The target was the putative polyhydroxyalkanoic acid system protein from Hydrocarboniphaga.

Target sequence: MADIEVVRAHGRSVAEARQIVDGLIGKLAKEFDLKHAWDGDTLKFERSGLSGQMAITAQDVKISAKLGMLLKPMKGRIEKEILGMLDRKLA

Starting nanobody (VHH) binder, numbered sequentially along the chain: QVQLVESGGGSVQAGGSLRLSCAASGSLGDYDTVGWFRQAPGKEREGVAALDTGDGGTYYANSVKGRFTVSLDNAKNTVYLQMNSLKPEDTALYYCAANRLFRGSLGLSPPAYYWGQGTQVTVSA

Co-folded model of the target and the binder:
Amino acid sequence: MADIEVVRAHGRSVAEARQIVDGLIGKLAKEFDLKHAWDGDTLKFERSGLSGQMAITAQDVKISAKLGMLLKPMKGRIEKEILGMLDRKLA
Amino acid sequence: QVQLVESGGGSVQAGGSLRLSCAASGSLGDYDTVGWFRQAPGKEREGVAALDTGDGGTYYANSVKGRFTVSLDNAKNTVYLQMNSLKPEDTALYYCAANRLFRGSLGLSPPAYYWGQGTQVTVSA
């Protein structure tokens, strides 16, 4: 179903994790030209050929994304970029 | 910006082959991926094949694996779709597409998604 699925524990409050995710989406939106909006504690994002969400729980951030055909050959590069940014922000 | 023009469509009997071409006005090497989509009457547009211009990696829809091959000729600035063992269900308008996802550190053009006008492929039983 999803092409990218990542879970990372955050060790923070939901409010702190939400601020971190909000900062992360700001960088990702610039890099990937994404539209984004919060729906509760879930940040939804999309552009042509890429859509997904970042869901915040008390324990973790869960990221899932679907890739359209043109982005599937570069799934690994996209995943590494997302994880690298997330690791840096949660450290 | 790139303009994409498809050609090579036509009518063929089931089991036959066709090669589609997509000529680009700008360098396709400046894009992260290039590929092909198709749309049959009354159906949604679907992805067929894609190629990573950096490492040559490819991805194919399950319905065309083993029968279609996407390739890029950088010298001719042209993307190809070789379609073998064609079936009536391959009948569709075929579109070339190019995508730039990452903004480079050199201040290259913003992320963009480009489409051609399409070329018709019709496969008779």

All structures and outcomes were predicted computationally, not measured, and real binding may differ.

The first step, p.Gly57Trp in the binder's CDR2, ranked far worse than the starting design. Gly57 had only grazed target Pro73, and with tryptophan there the binder could not be placed reliably on the target. The loop may have needed glycine's small size or backbone freedom. The starting sequence remained the working design.

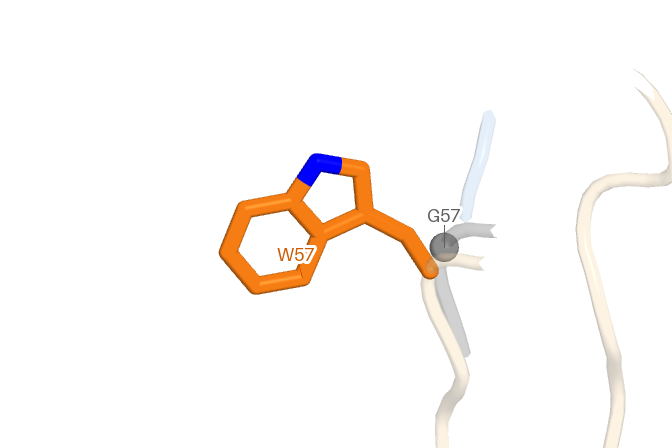
The p.Gly57Trp site, with the old residue in gray and the new in orange; target residues, blue in close-ups, are too distant to appear here. In every panel, a dashed line is a polar contact in that particular model; the discussion ignores those that don't recur across predictions.

Combining p.Asp32Thr in CDR1 with p.Asn99Phe and p.Tyr113Arg in CDR3 was predicted to be harmful. Asp32 had formed a salt bridge with target Arg77 and rested against Met74, while binder Asn99 and Tyr113 both lay against target Leu70. The variant gave no dependable complex, so the loss of the acid could not be separated from the changes around Leu70.

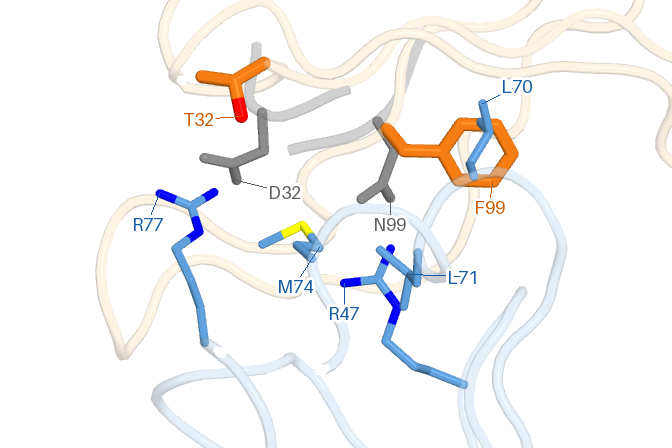
The changes p.Asn99Phe and p.Asp32Thr, overlaid on the earlier pose, with target Arg47, Leu70, Leu71, Met74 and Arg77.

A step comprising p.Gly35Asn in CDR1, p.Thr58Gln in CDR2 and p.Ala98Asp in CDR3 ranked far worse. Gly35 and Ala98 had made slight contact with target Leu70, as had Thr58 with target Pro73. No clear binding mode emerged afterwards. Larger polar groups may have been poorly tolerated beside the leucine, although no single change could be blamed.

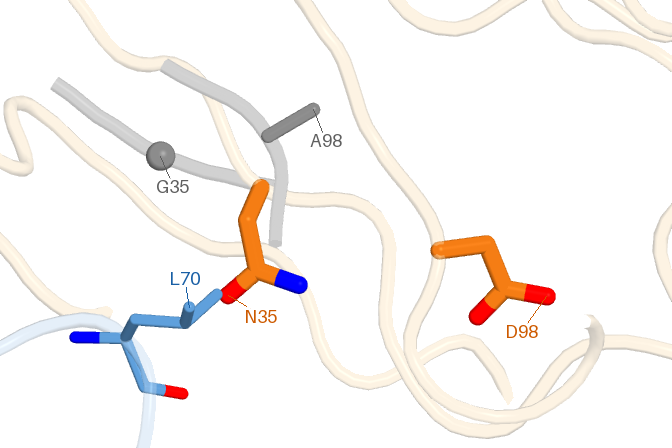
The changes p.Gly35Asn and p.Ala98Asp beside target Leu70.

On its own, p.Gly35Asp was predicted to be very harmful. Glycine had sat at the edge of target Leu70, and replacing it left the binder's placement uncertain. As with the asparagine variant, a plausible reading was that this position had little room for a polar side chain, and burying a charge beside a leucine would add to the cost.

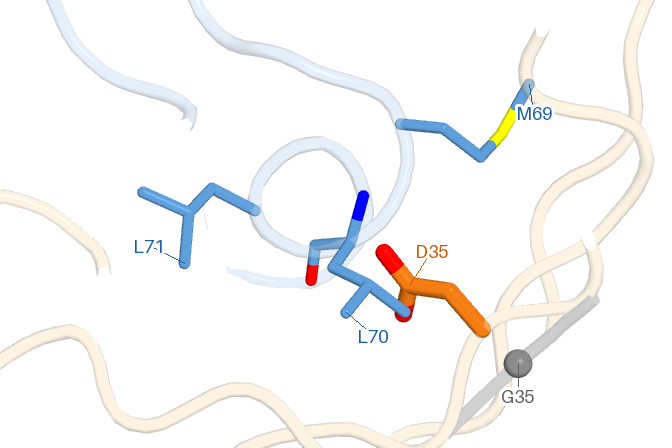
The change p.Gly35Asp, overlaid on the earlier pose, with target Met69, Leu70 and Leu71.

Together, p.Asp32Asn in CDR1 and p.Arg100Lys, p.Leu106Ser and p.Tyr113Asp in CDR3 were predicted to be harmless, but brought no gain and were not kept. Asn32 stayed against target Met74 without the salt bridge to Arg77, and Asp113 traded contact with target Leu70 for a hydrogen bond to Ser48. Lys100 brushed target Arg47, while position 106 remained unengaged. Elsewhere, the backbone of binder Leu101 hydrogen-bonded to target Arg47, and binder Arg103 paired with target Asp33. Gains and losses appeared to cancel.

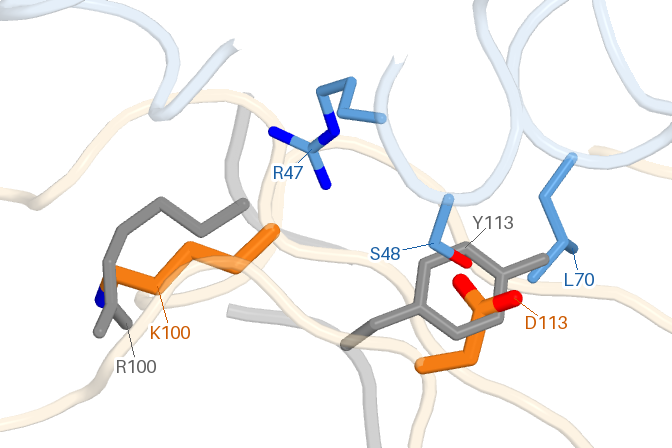
The changes p.Tyr113Asp and p.Arg100Lys with target Arg47, Ser48 and Leu70.

The CDR3 change p.Asn99Asp ranked better and entered the working design. Aspartate, nearly the same shape as asparagine, preserved the contact with target Leu70 and added a salt bridge to target Arg47. This new charge pair apparently outweighed the loss of another, between binder Asp52 and target Arg77.

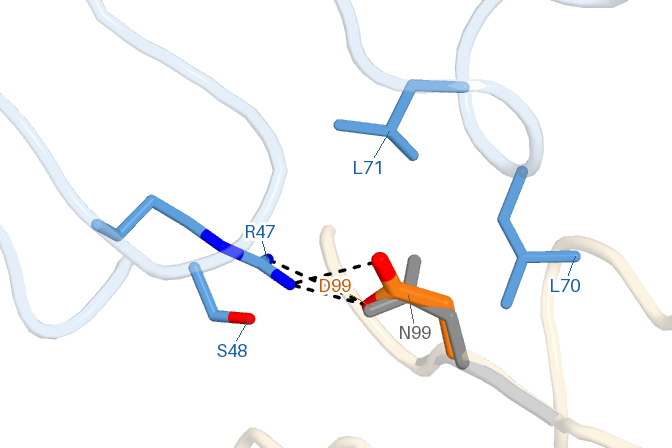
The change p.Asn99Asp with target Arg47, Ser48, Leu70 and Leu71.

With p.Thr33Leu and p.Gly35Asp in CDR1 and p.Asp99Glu and p.Ser105Asp in CDR3, the binder ranked far worse. Its position on the target could no longer be modelled with confidence. Leucine lacked the hydroxyl with which Thr33 had bonded to the backbone of target Leu70, glutamate lengthened the partner of target Arg47, and Asp105 put an acid where serine had been near target Glu31. Since p.Gly35Asp had been very harmful alone, it may have sufficed here.

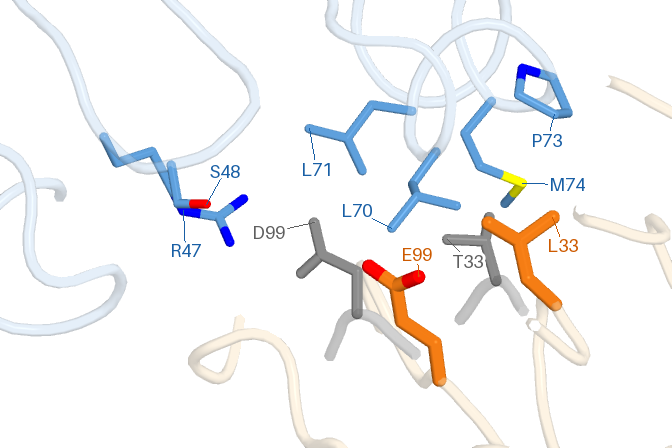
The changes p.Thr33Leu and p.Asp99Glu with target Arg47, Leu70, Pro73 and Met74.

The CDR2 change p.Ala50Pro ranked worse. Both residues lay against target Met69, Leu70 and Pro73, so the contacts did not explain the result. Proline restricts the backbone and removes an amide hydrogen, which may have strained the binder locally.

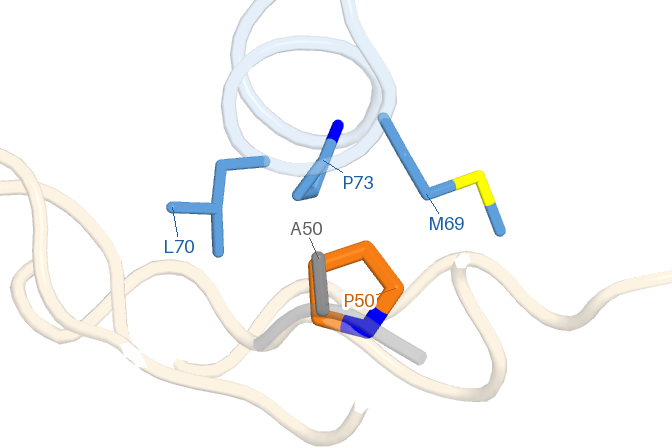
The change p.Ala50Pro with target Met69, Leu70 and Pro73.

The set of p.Thr33Val, p.Asp52Arg and p.Asp99Ala, one in each CDR, was predicted to be harmful. Val33 touched target Leu70, Pro73 and Met74 but lost the hydrogen bond to the Leu70 backbone, and Ala99 gave up the salt bridge to target Arg47. Arg52 gained a hydrogen bond to the backbone of target Pro73. The binder also shifted, bringing its Leu106 onto target Leu28 and Met85 but its Arg103 near the like-charged target Arg77, while its Ala50, Tyr59 and Leu101 lost some packing. The lost polar bonds and the repulsion may have outweighed the gains.

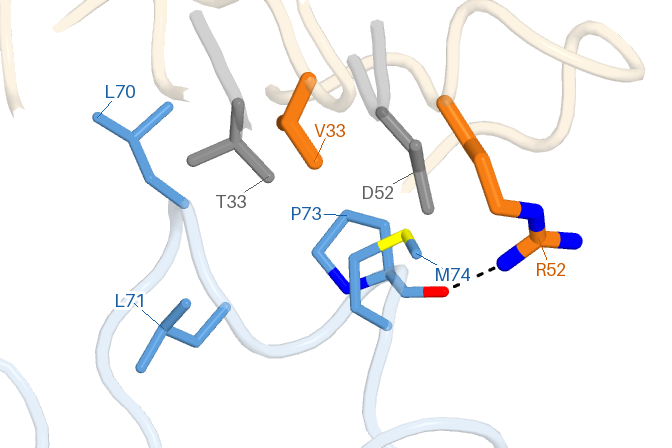
The changes p.Thr33Val and p.Asp52Arg with target Leu70, Leu71, Pro73 and Met74.

A step joining p.Thr33Ser in CDR1 to p.Asp99Leu, p.Ser109Asp and p.Pro110Lys in CDR3 ranked better, and all four changes were carried forward. Ser33 retained a hydroxyl and its bond to the backbone of target Leu70. Leu99 exchanged the salt bridge for nonpolar contact with target Leu70 and Leu71. Two previously unengaged positions joined the interface: Lys110 lay against target Phe32, and Asp109 bonded through its backbone to target Glu81, though this put two acids close together.

The binder settled differently, with its Ser105 hydrogen-bonding to target Glu31 and its Leu106 reaching target Leu24. Binder Asp32 left target Met74, and binder Leu101 left target Phe32 and Arg47. Broader engagement of the target's helices by CDR3 probably contributed, but the gain belonged to the set as a whole.

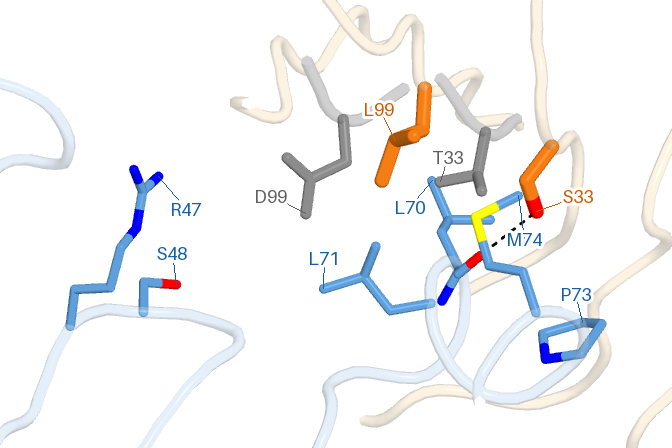
The changes p.Thr33Ser and p.Asp99Leu with target Arg47, Leu70, Leu71 and Met74.

Made alone, p.Asp52Arg in CDR2 was predicted to be helpful and was retained. Aspartate had scarcely reached target Pro73 and Met74, whereas the longer arginine lay against both and hydrogen-bonded to the Pro73 backbone, whose carbonyl suits a guanidinium donor. Binder Asp32 regained target Met74, binder Ser33 moved its packing from target Leu70 to Pro73, and binder Tyr59 lost target Met69. The earlier poor showing of Arg52 therefore probably reflected its companion changes or the different background.

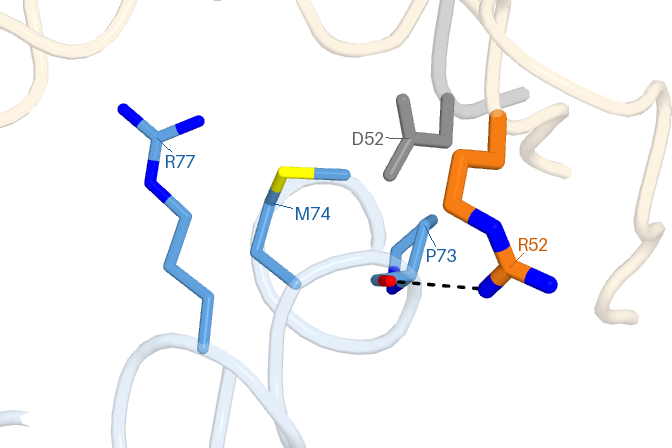
The change p.Asp52Arg with target Pro73, Met74 and Arg77.

Three CDR3 changes, p.Ala97Leu, p.Ser105Arg and p.Gly107Tyr, together ranked far worse. Leu97 made fuller contact with target Leu70, but Arg105 lost serine's hydrogen bonds to target Glu31, and neither it nor Tyr107 found a lasting partner. Between them, binder Leu106 came away from target Leu24, Leu28 and Met85. Bulky neighbours may have dislodged this stretch of the loop, despite arginine's apparent charge match with Glu31.

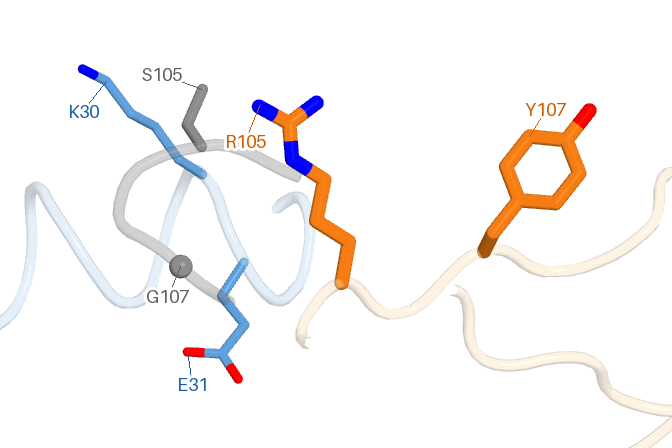
The changes p.Ser105Arg and p.Gly107Tyr, with the earlier binder overlaid on the new pose, near target Lys30 and Glu31.

In CDR1, p.Ser33Gly was predicted to be very harmful. Glycine lost both the hydrogen bond to the backbone of target Leu70 and the contact with Pro73, only skimming Met74. Binder Asp32, Leu101 and Leu108 also lost packing, although binder Pro111 reached target Leu71. This isolated change suggested that the hydroxyl shared by serine and threonine helped to seat the wider interface.

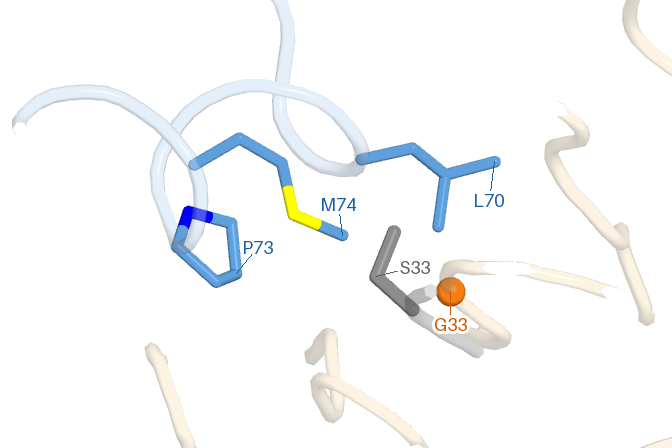
The change p.Ser33Gly with target Leu70, Pro73 and Met74.

The variant carrying p.Thr53Ile in CDR2 with p.Arg103Pro and p.Asp109Ser in CDR3 ranked better and became the working design. Asp109 had by then formed a salt bridge with target Arg77, but still sat beside the acidic target Glu81. The restored serine hydrogen-bonded to both and kept the backbone bond to Glu81, plausibly relieving repulsion. Binder Arg52 lost its packing against target Met74. Positions 53 and 103 had no consistent target contact before or after, though an effect on loop shape could not be excluded.

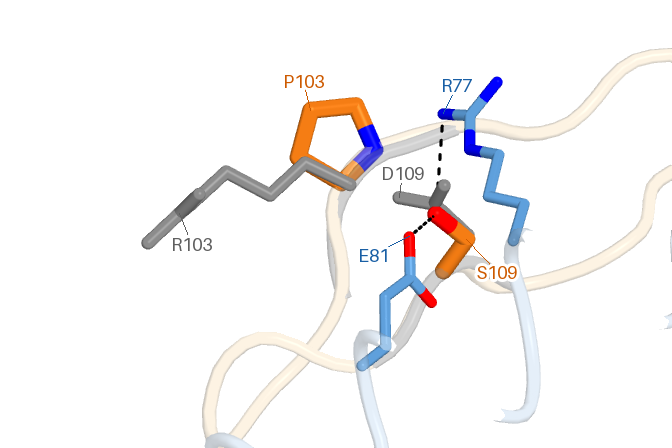
The changes p.Asp109Ser and p.Arg103Pro with target Arg77 and Glu81.

When p.Ser33Gly in CDR1 was combined with p.Leu101Tyr, p.Leu106Trp and p.Tyr113Phe in CDR3, the design ranked far worse. Gly33 again lacked the hydrogen bond to target Leu70. Trp106 kept target Lys27, Leu28 and a backbone bond to Arg88, but lost Leu24 and Met85. Tyr101 preserved contact with target Met74 and Arg77, and Phe113 added target Leu71. The glycine could have accounted for the decline, leaving the effect of the aromatic changes unresolved.

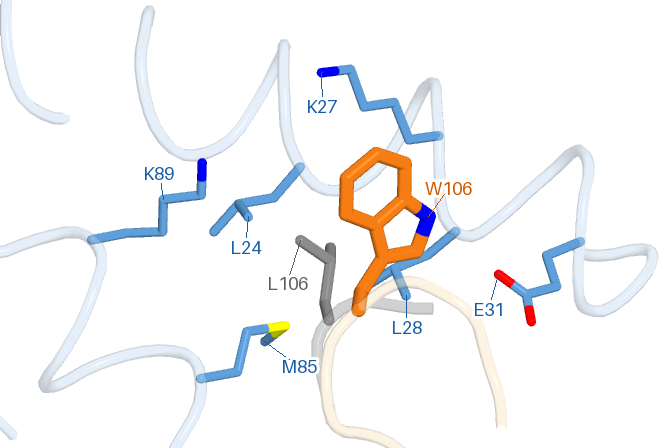
The change p.Leu106Trp with target Leu24, Lys27, Leu28, Glu31, Met85 and Lys89.

The CDR2 change p.Gly56Asp ranked about the same and was not adopted. Neither residue engaged the target consistently, which may explain the tolerance. A salt bridge appeared between binder Lys110 and target Glu31 without evident benefit.

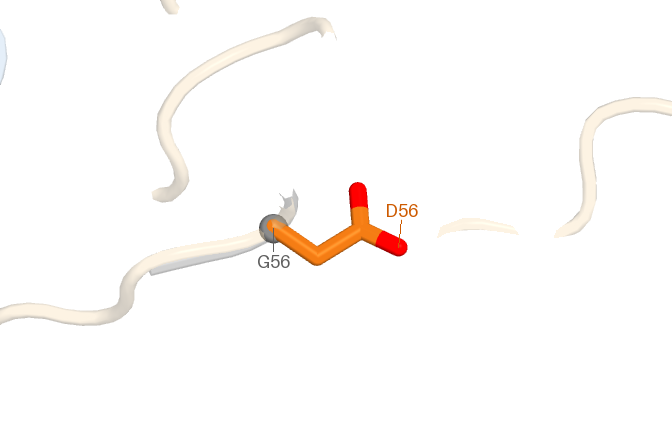
The change p.Gly56Asp, with no target residue near enough to be drawn.

Introducing p.Leu99Phe, p.Leu101Phe and p.Pro111Leu into CDR3 was predicted to be very harmful. Leu99 had fitted against target Leu70 and Leu71, Leu101 against target Met74 and Arg77, and Pro111 against target Phe32. The variant yielded no trustworthy complex. Although still hydrophobic, the larger side chains may have crowded the interface, and removing the proline may have loosened the loop.

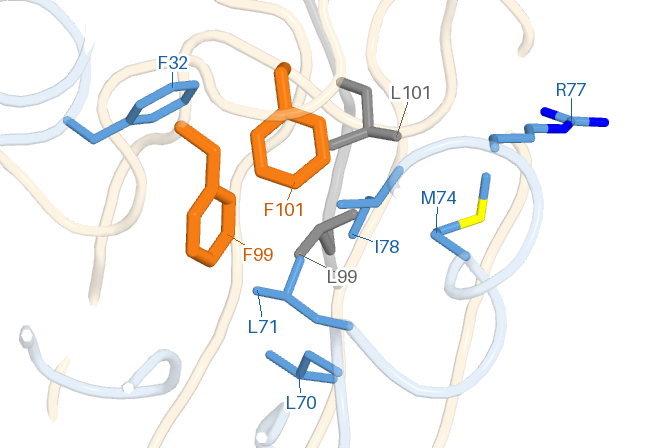
The changes p.Leu101Phe and p.Leu99Phe with target Phe32, Leu70, Leu71, Met74, Arg77 and Ile78.

The best design overall carried p.Thr33Ser, p.Asp52Arg, p.Thr53Ile, p.Asn99Leu, p.Arg103Pro and p.Pro110Lys, with position 109 back at its original serine. It ranked far better than the start, and its interface was predicted with confidence.

Final sequence: QVQLVESGGGSVQAGGSLRLSCAASGSLGDYDSVGWFRQAPGKEREGVAALRIGDGGTYYANSVKGRFTVSLDNAKNTVYLQMNSLKPEDTALYYCAALRLFPGSLGLSKPAYYWGQGTQVTVSA

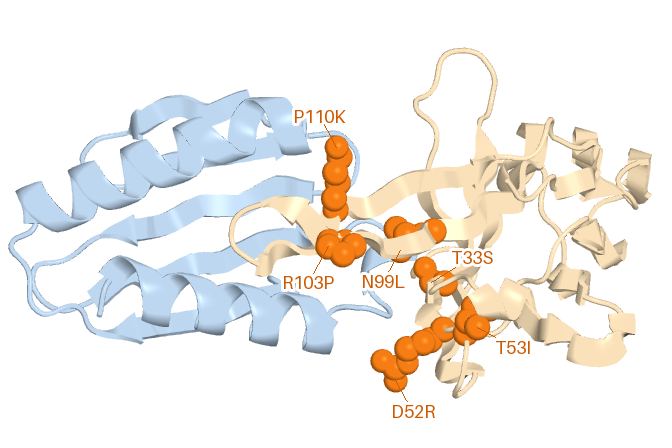
The whole final complex, with the target in pale blue, the binder in pale orange and side chains that differ from the start as orange spheres.

The predictions favored a binder that covered the target's largely hydrophobic stretch from Met69 to Met74, using Phe37, Ala50, Tyr59, Leu99, Leu101 and Tyr113, and that also hydrogen-bonded to its backbone. Single changes supported a small hydroxyl side chain at binder position 33, directed at target Leu70, and a long donor such as arginine at 52, directed at target Pro73. Binder Asp32 supplied an acid for target Arg77. Position 99 accommodated either aspartate paired with target Arg47 or, in the shifted pose, leucine.

Along the target's helices, the favored CDR3 set Leu106 and Leu108 against the nonpolar surface around target Leu28 and Met85, with its Lys110 and Pro111 on target Phe32. Small, neutral serines at 105 and 109 met target Glu31 and Glu81. The predictions disfavored removing the hydroxyl at binder position 33 and introducing aspartate at 35, proline at 50 or tryptophan at 57. Less certainly, because the changes came in groups, they also disfavored phenylalanine at 99, bulky residues flanking Leu106 and an acid at 109.